# Designing a minibinder for a RING-CH-type domain protein

The target is a RING-CH-type domain-containing protein from a Candidatus Rokubacteria bacterium, or possibly one domain of it.

Target sequence: MDAELIRAKIRHKLRTGDLPDRHLLVLAIGPGTGKRCNACDREIYPSDVQCQCDLAVGGGVWFHKTCFALWKRVLRG

Starting binder sequence: SPSRTLTIRVTPTIDENGNLWYILPFTEEEEEEGEEEEDEEEFERKLDKLVEIAVELIEKHIAKKAAQ

A model of the two together, with the target as the first chain:
């Protein structure tokens, strides 16, 4: 999936509140567990690196490593 | 100033399936008032670097398991 398309999805989800707009309490980096990436909406396979973010209010979000990097860049401006 | 402290602890762990994880339990909240701008940039730079290292190590571990 094109990085520009993923950035557009992230911006939309930040506007609707479907992605967090602040730093997390816990970040877990490991192999994919079959979770769906909250940025691109595609599965995170065991052959992928997963970035899992736990939030202060509970709940979590899951990212591919590249989607995580894009999310952080969008938050910076 | 030594009174400014931002800490990111990295904890390696192995799950029940033998998969390697790096856990970074941290907070955005700081003990020192009035210097948040500089701390925020330094914190983000530290976080980015630690994430990059952790991702690389996880990629190597994934590739190693796949080669078995």
């Amino acid at each position: 999936m094109d990085a520009e398309l993923i950035r557009a999805k992230i911006r939309h989800k930040l506007r609707t509140g479907d992605l967090p707009d602040r730093h997390l309490l816990v970040l877990a980096i490991g192999p994919g567990t079959g979770k769906r990436c909250n940025a691109c909406d595609r599965e995170i396979y065991p052959s992928d690196v997963q970035c899992q973010c736990d939030l202060a209010v509970g709940g979590g979000v899951w990212f591919h490593k590249t989607c995580f990097a894009l999310w952080k860049r969008v938050l910076r401006g | 100033s030594p009174s400014r402290t931002l800490t990111i602890r990295v904890t390696p762990t192995i799950d029940e399936n033998g998969n390697l994880w790096y856990i970074l339990p941290f907070t955005e909240e700081e003990e020192e008032e009035g210097e948040e701008e500089e701390d925020e940039e330094e914190f983000e730079r530290k976080l980015d670097k630690l994430v990059e290292i952790a991702v690389e190590l996880i990629e190597k571990h994934i590739a190693k398991k796949a080669a078995q």

All structures and binding outcomes described here are computer predictions, not measurements.

## The paired strands and the contact with target Lys72

Trial 1 makes three changes to the starting binder: isoleucine in place of Tyr22, phenylalanine in place of Leu24 and threonine in place of Asp39. Predicted binding is stronger, so this becomes the parent, the design that later trials are built on and compared with.

Positions 22 and 24 lie in the binder's second strand, which pairs with a target strand. Their backbone hydrogen bonds, to target Ile29 and Leu27 respectively, survive the changes. The old leucine rests against target Ile29, while the phenylalanine also reaches target Leu27. Binder Phe26 gains side-chain contact with target Leu25, and binder Glu44 lets go of target His23. Position 39, in a loop, has no lasting contact either way. Better coverage of the target's hydrophobic strand is a plausible reason for the gain, but no change is tested alone.

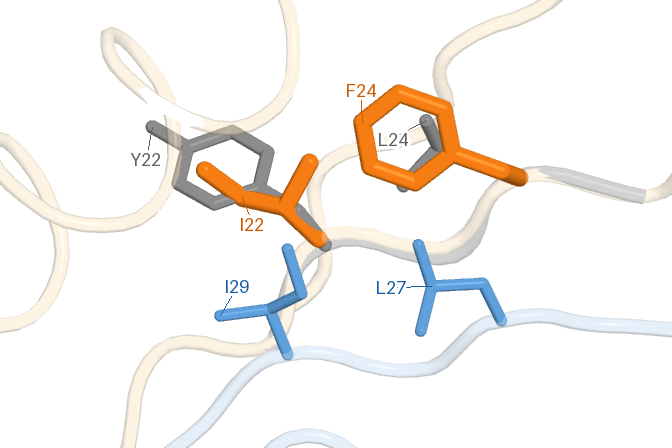
Phenylalanine in place of binder Leu24 and isoleucine in place of Tyr22, with old side chains in gray, new ones in orange, and target Leu27 and Ile29 in blue. In every panel, a dashed line is a polar contact in that particular model; the text counts only contacts that most of the models share.

Trial 2 puts glutamine in place of Glu44, in the binder's helix. Predicted binding is about the same, and the parent stays. The glutamate forms a salt bridge with target Lys72, whereas the similarly sized but neutral glutamine only brushes target Lys72 and Arg76. This bridge seems to add little, perhaps because binder Asp48 also pairs with that lysine.

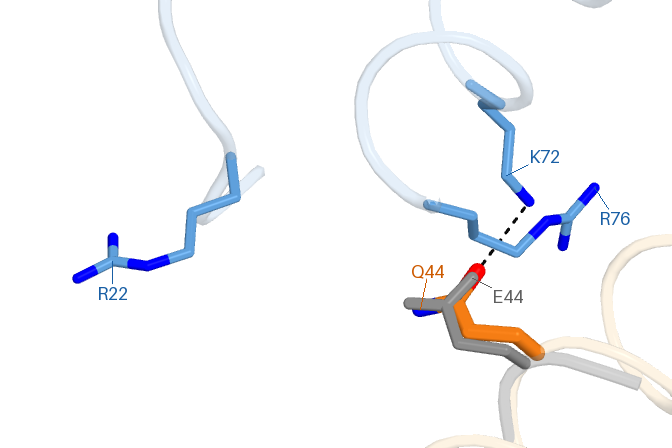
Glutamine in place of binder Glu44, shown with target Arg22, Lys72 and Arg76.

## Along the target strand, from Pro31 to Leu25

Trial 3 combines aspartate in place of Trp21, methionine in place of Ile22 and phenylalanine in place of Val51. Predicted binding is far weaker, and the changes are dropped.

In the parent, binder Trp21 spreads from the second strand across target Ala28, Ile29, Gly30, Pro31 and Thr33. Binder Ile22 bonds to the backbone of target Ile29, and Val51, in the binder's helix, sits against target Ile29 and Phe68. The variant cannot be placed reliably on the target, so there are no new contacts to compare. A small charged group is a poor chemical substitute for a broad ring, and phenylalanine could crowd the valine's space, but the blame cannot be divided here.

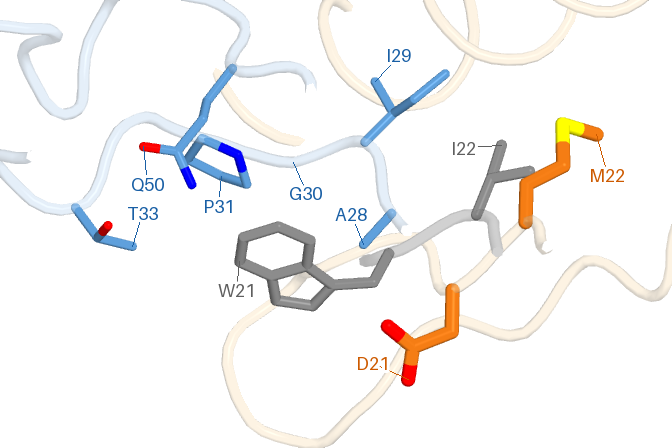
Aspartate in place of binder Trp21 and methionine in place of Ile22, with target Ala28 through Pro31, Thr33 and Gln50.

With serine in place of Trp21 as the only change, trial 4 gives weaker predicted binding, so the tryptophan stays. Serine merely grazes target Ile29 and Gly30, and a new contact between binder Ile58 and target Pro31 does not make up the difference. This isolates position 21 as important. Glycine has no side chain, so the target surface around Gly30 and Pro31 probably suits a flat ring that can lie close to the backbone and the proline.

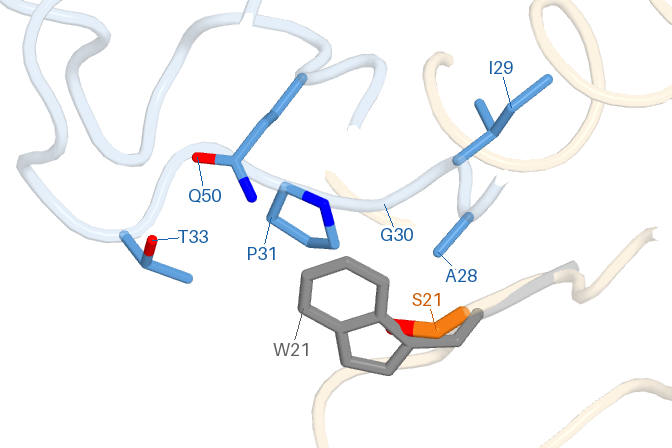
Serine in place of binder Trp21, beside target Ala28 through Pro31, Thr33 and Gln50.

Trial 5 puts aspartate in place of Pro25, further along the same binder strand. Predicted binding is stronger, and this design becomes the parent. Both residues make only glancing contact with target Leu25 and Val26, so the contacts do not explain the gain. Proline restricts the backbone and lacks an amide hydrogen, and removing it may let the strand settle more comfortably. The trial does not show that the negative charge itself helps.

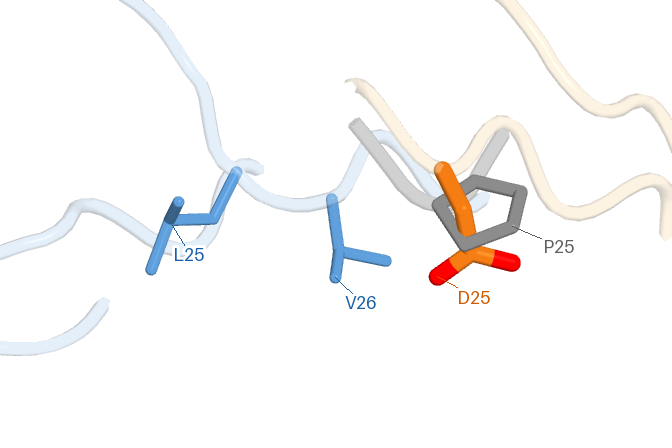
Aspartate in place of binder Pro25, next to target Leu25 and Val26.

## The binder's helix and the periphery

Trial 6 brings asparagine in place of Glu29, phenylalanine in place of Leu47 and glutamate in place of Ile53. Predicted binding is essentially unchanged, and none is kept. Binder positions 29, in the second strand, and 53, in the helix, have no persistent contact before or after. At helix position 47, leucine only skims target Lys72, while phenylalanine lies against target Leu27, Phe68 and Lys72. Meanwhile, binder Glu44 loses its salt bridge to that lysine. The added packing comes with no net gain.

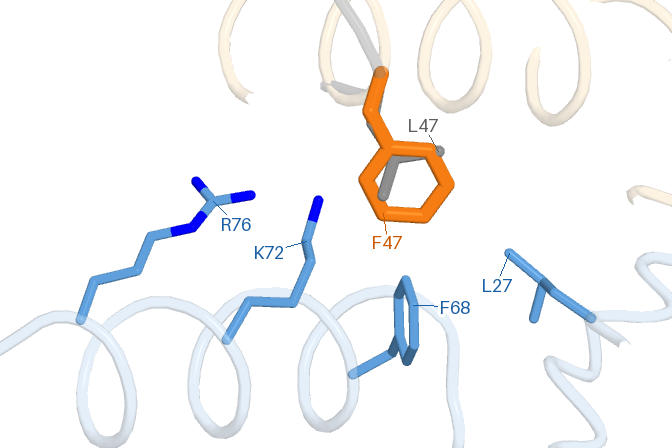
Phenylalanine in place of binder Leu47, among target Leu27, Phe68, Lys72 and Arg76.

Trial 7 tests asparagine in place of Glu29 alone, and predicted binding stays level with the parent. Neither side chain engages the target, which fits the lack of effect from removing this charge. The binder keeps its glutamate.

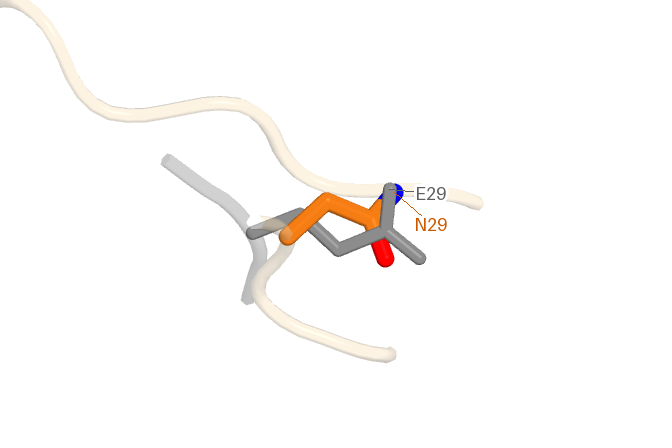
Asparagine in place of binder Glu29, with no target residue near enough to draw.

In trial 8, valine in place of Glu38 leaves predicted binding much as it is. This binder loop position makes no stable contact with either residue, so the new hydrophobic group apparently has no target surface to cover. The change is not carried forward.

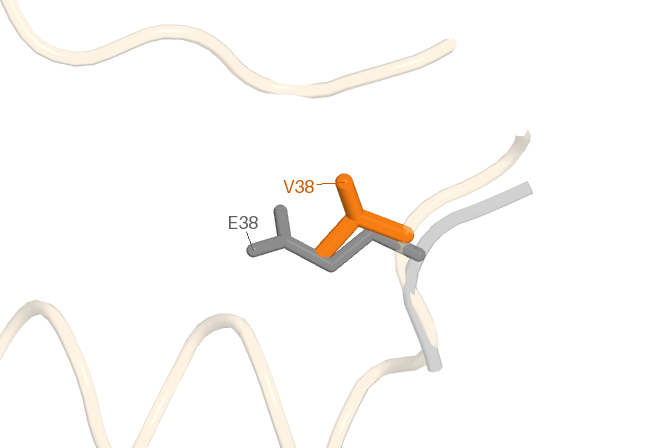
Valine in place of binder Glu38, with no target residue close by.

Trial 9 puts valine in place of Ile58, in the binder's helix. There is no clear difference in predicted binding, and the parent stands. Valine is one carbon smaller but similarly branched, and it meets the same target residues: Ile29, Gly30 and Val49. This contact appears to tolerate a small trim.

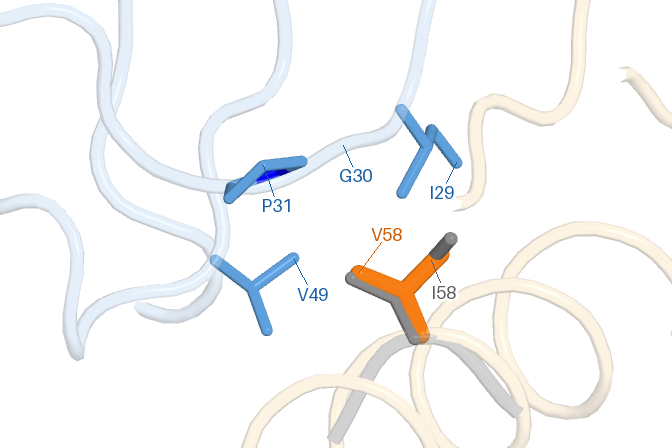
Valine in place of binder Ile58, with target Ile29, Gly30, Pro31 and Val49.

Trial 10 has arginine in place of Thr13, asparagine in place of Glu29 and tyrosine in place of Glu32. Predicted binding is comparable to that of the parent, which is retained. These positions lie in the binder's first strand, second strand and a loop, and none holds a target contact before or after. Together the changes make the binder less negative, which seems to matter little at these sites.

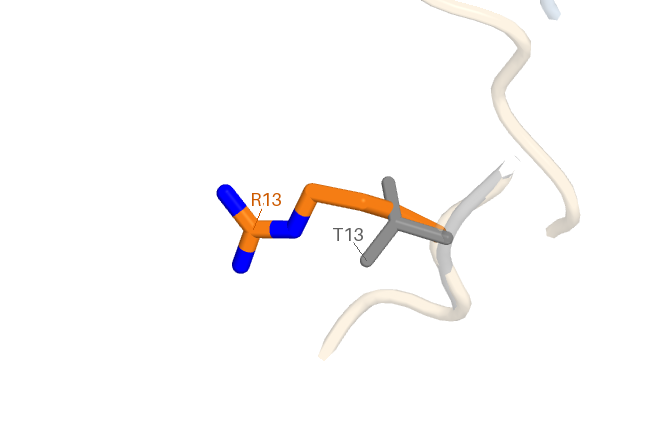
Arginine in place of binder Thr13, with no target residue within drawing range.

## The hydrophobic face around target Leu27, Ile29 and Phe68

Trial 11 combines methionine in place of Trp21, tyrosine in place of Leu47 and tryptophan in place of Ala54. The result is far weaker predicted binding, and all three are discarded.

Methionine retains only a faint touch on target Ile29 from the patch that Trp21 covers. The new tryptophan at helix position 54 makes no more of target Ile29 than the alanine does. Tyrosine trades the leucine's marginal contact with target Lys72 for packing against target Leu25 and Val26, plus a hydrogen bond to the latter's backbone.

Other contacts shift too. Binder Ile23 leaves target Ala28, and binder Phe26 loses both its contact with target Leu24 and its backbone bond to target Leu25. Binder Phe24 and Ile62 pick up target Val26 and Val49, respectively. The pattern suggests disturbed strand pairing, possibly from added bulk on the helix as well as the missing ring at 21.

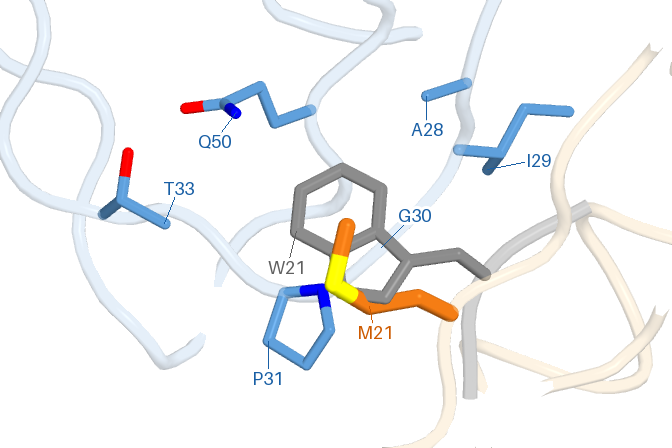
Methionine in place of binder Trp21, shown with target Ala28 through Pro31, Thr33 and Gln50.

Trial 12 takes phenylalanine in place of Leu47 by itself. Predicted binding hardly moves, so leucine remains. As in trial 6, the ring reaches target Leu27, Phe68 and Lys72, where leucine only skims the lysine. However, binder Glu44 loses its salt bridge and binder Val51 loses contact with target Ile29. The ring may simply be gaining contacts at its neighbours' expense.

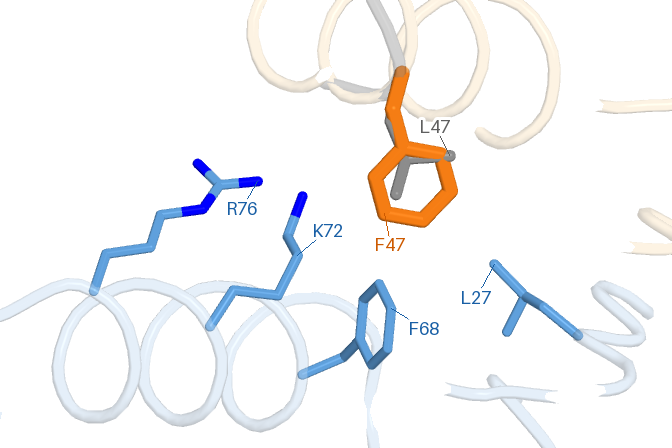
Phenylalanine in place of binder Leu47, with target Leu27, Phe68, Lys72 and Arg76 drawn.

Trial 13 introduces arginine in place of Leu20, isoleucine in place of Asp25 and alanine in place of Val55. Predicted binding is about equal, and the parent is kept. Binder strand positions 20 and 25 remain on the fringe of the interface. In the helix, Val55 touches target Ile29, Val49 and Lys65, while alanine reaches only the lysine. The salt bridge to target Lys65 passes from binder Glu59 to Glu52, and binder Asp48 loses its bridge to target Lys72.

The charge pairs therefore look adaptable. The tolerance of isoleucine at 25 also fits the idea that trial 5 gains from removing proline, although effects could be cancelling here.

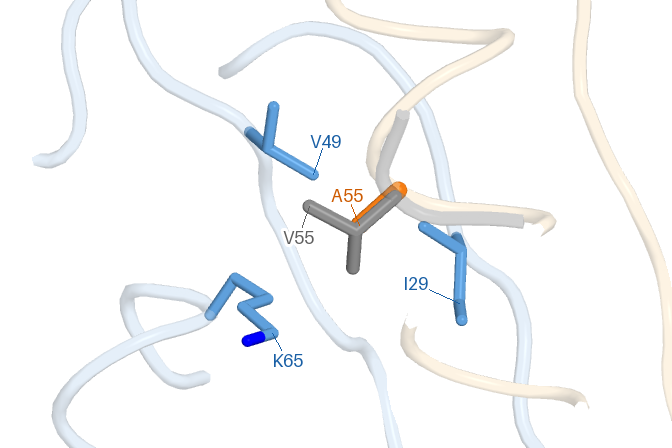
Alanine in place of binder Val55, facing target Ile29, Val49 and Lys65.

## The binder's second strand

Histidine in place of Thr27, in trial 14, makes no appreciable difference to predicted binding and is not adopted. Although it directly follows binder Phe26, this position forms no sustained target contact with either side chain.

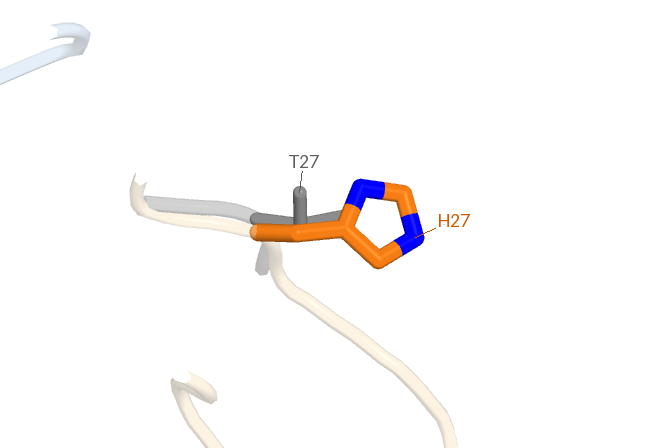
Histidine in place of binder Thr27, with no target residue close enough to show.

Trial 15 puts valine in place of Trp21, tryptophan in place of Phe26 and isoleucine in place of Val55. Predicted binding comes out weaker, and the parent stays. Valine only brushes target Ala28 through Pro31. Tryptophan at 26 covers target Leu24 through Leu27, as the parent's phenylalanine does, but the backbone bond to target Leu25 is gone. Isoleucine at 55 keeps the valine's partners, while binder Val51 loses target Phe68. Given trial 4, reduced coverage at 21 is a likely contributor, and the lost backbone bond may add to it.

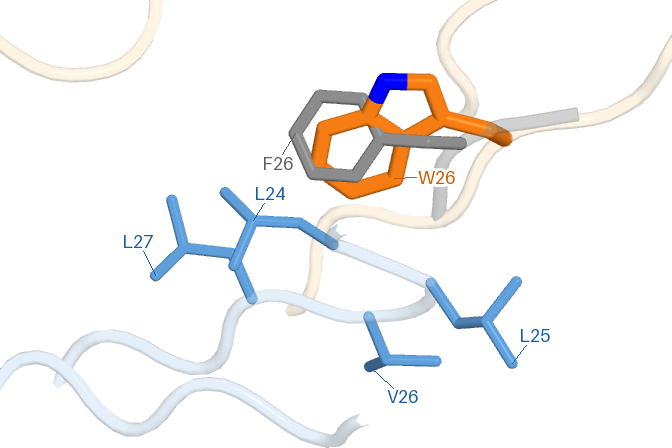
Tryptophan in place of binder Phe26, alongside target Leu24, Leu25, Val26 and Leu27.

Trial 16 has valine in place of Leu6, phenylalanine in place of Trp21 and methionine in place of Phe24. Predicted binding holds roughly steady, with no change of parent. Position 6, in the binder's first strand, loses a slight contact with target His23. Phenylalanine at 21 gives up target Ala28 and Ile29 but still lies over Gly30, Pro31 and Thr33. Methionine at 24 keeps the backbone bond and packing with target Leu27, though it loses Ile29.

Of the replacements at 21, only this aromatic one appears in a design that matches the parent. That suggests a ring over target Gly30 and Pro31 supplies much of what tryptophan offers.

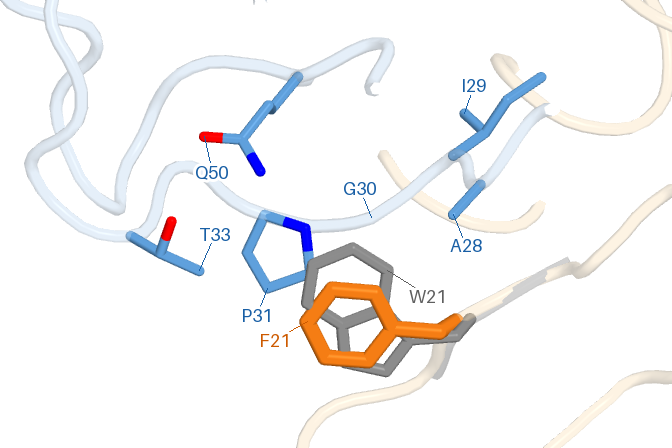
Phenylalanine in place of binder Trp21, with target Ala28 through Pro31, Thr33 and Gln50.

Trial 17 combines isoleucine in place of Leu20, phenylalanine in place of Ile23 and glutamine in place of Phe26. Binding is predicted to be weaker, and the set is dropped. Binder position 20 still only grazes the target, and position 23 still rests on target Ala28. Glutamine at 26, however, keeps only Leu25 from the target's Leu24 to Leu27 stretch. Elsewhere, binder Phe24 and Val51 gain target Val26, binder Glu59 gains packing against target Lys65, and binder Glu44 loses its salt bridge. A polar amide facing a run of hydrophobic residues is the likeliest problem, though it is not isolated.

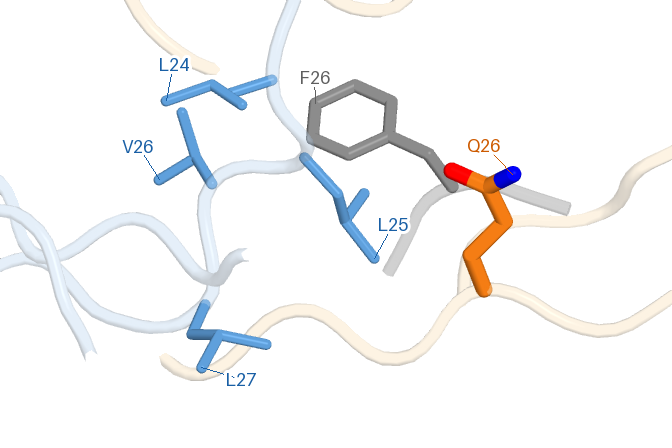
Glutamine in place of binder Phe26, beside target Leu24, Leu25, Val26 and Leu27.

## The helix opposite target Phe68 and Lys72

Trial 18 brings phenylalanine in place of Ile23, valine in place of Leu47 and proline in place of Val51. Predicted binding is weaker, so the parent is retained. Binder position 23 again keeps target Ala28, and position 47 goes from skimming target Lys72 to hydrogen bonding with it through the binder backbone. Proline at 51 meets target Leu27 instead of Ile29 and Phe68. Binder Phe26 loses target Val26 and binder Glu44 loses its bridge, while binder Ile62 gains target Val49. Proline cannot donate the backbone hydrogen bond a helix needs, so distortion is a reasonable guess, but the other changes may contribute.

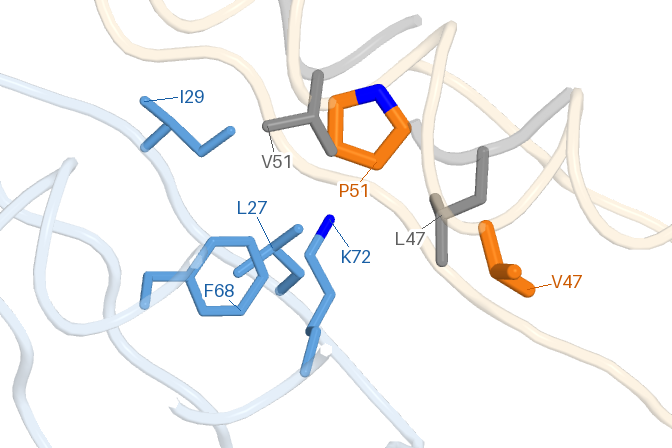
Proline in place of binder Val51 and valine in place of Leu47, with target Leu27, Ile29, Phe68 and Lys72.

## The whole interface

The best design is the one from trial 5, with far stronger predicted binding than the starting binder. It carries isoleucine in place of Tyr22, phenylalanine in place of Leu24, aspartate in place of Pro25 and threonine in place of Asp39.

Final binder sequence: SPSRTLTIRVTPTIDENGNLWIIFDFTEEEEEEGEEEETEEEFERKLDKLVEIAVELIEKHIAKKAAQ

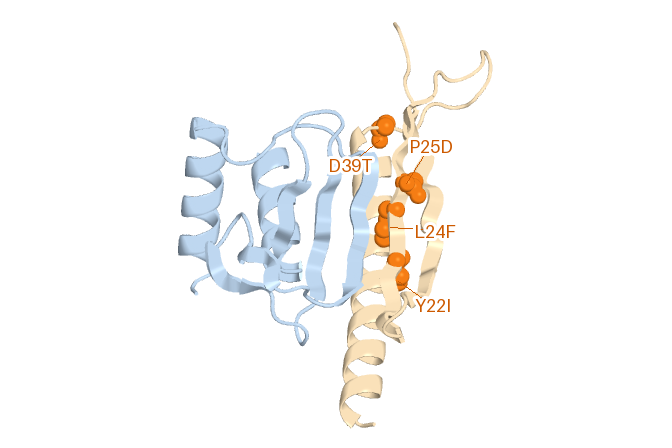
The final complex, with the target in pale blue, the binder in pale orange and the side chains that differ from the start as orange spheres.

The predictions favor a binder strand whose positions 22, 24 and 26 form backbone bonds with target Ile29, Leu27 and Leu25. Along it, they favor an aromatic ring at 21 over target Gly30 and Pro31, and a sizeable hydrophobic residue at 24 that reaches target Leu27. Aspartate is preferred to proline at 25. Phenylalanine appears to suit 26, although the evidence at both 24 and 26 comes from combined changes.

On the binder's helix, the favored design uses branched hydrophobic residues at 51, 55, 58 and 62 to cover the surface around target Phe68, Ile29, Val49 and Pro31, with some latitude in size at 55 and 58. Acidic residues at 44, 48 and 59 pair with target Lys72 and Lys65, but none of these bridges looks essential, and changes away from the interface show no benefit of their own.

The predictions argue against a small or non-aromatic residue at binder position 21. More tentatively, they also disfavor a polar residue at 26, proline within the helix, and added bulk that pulls the paired strands apart.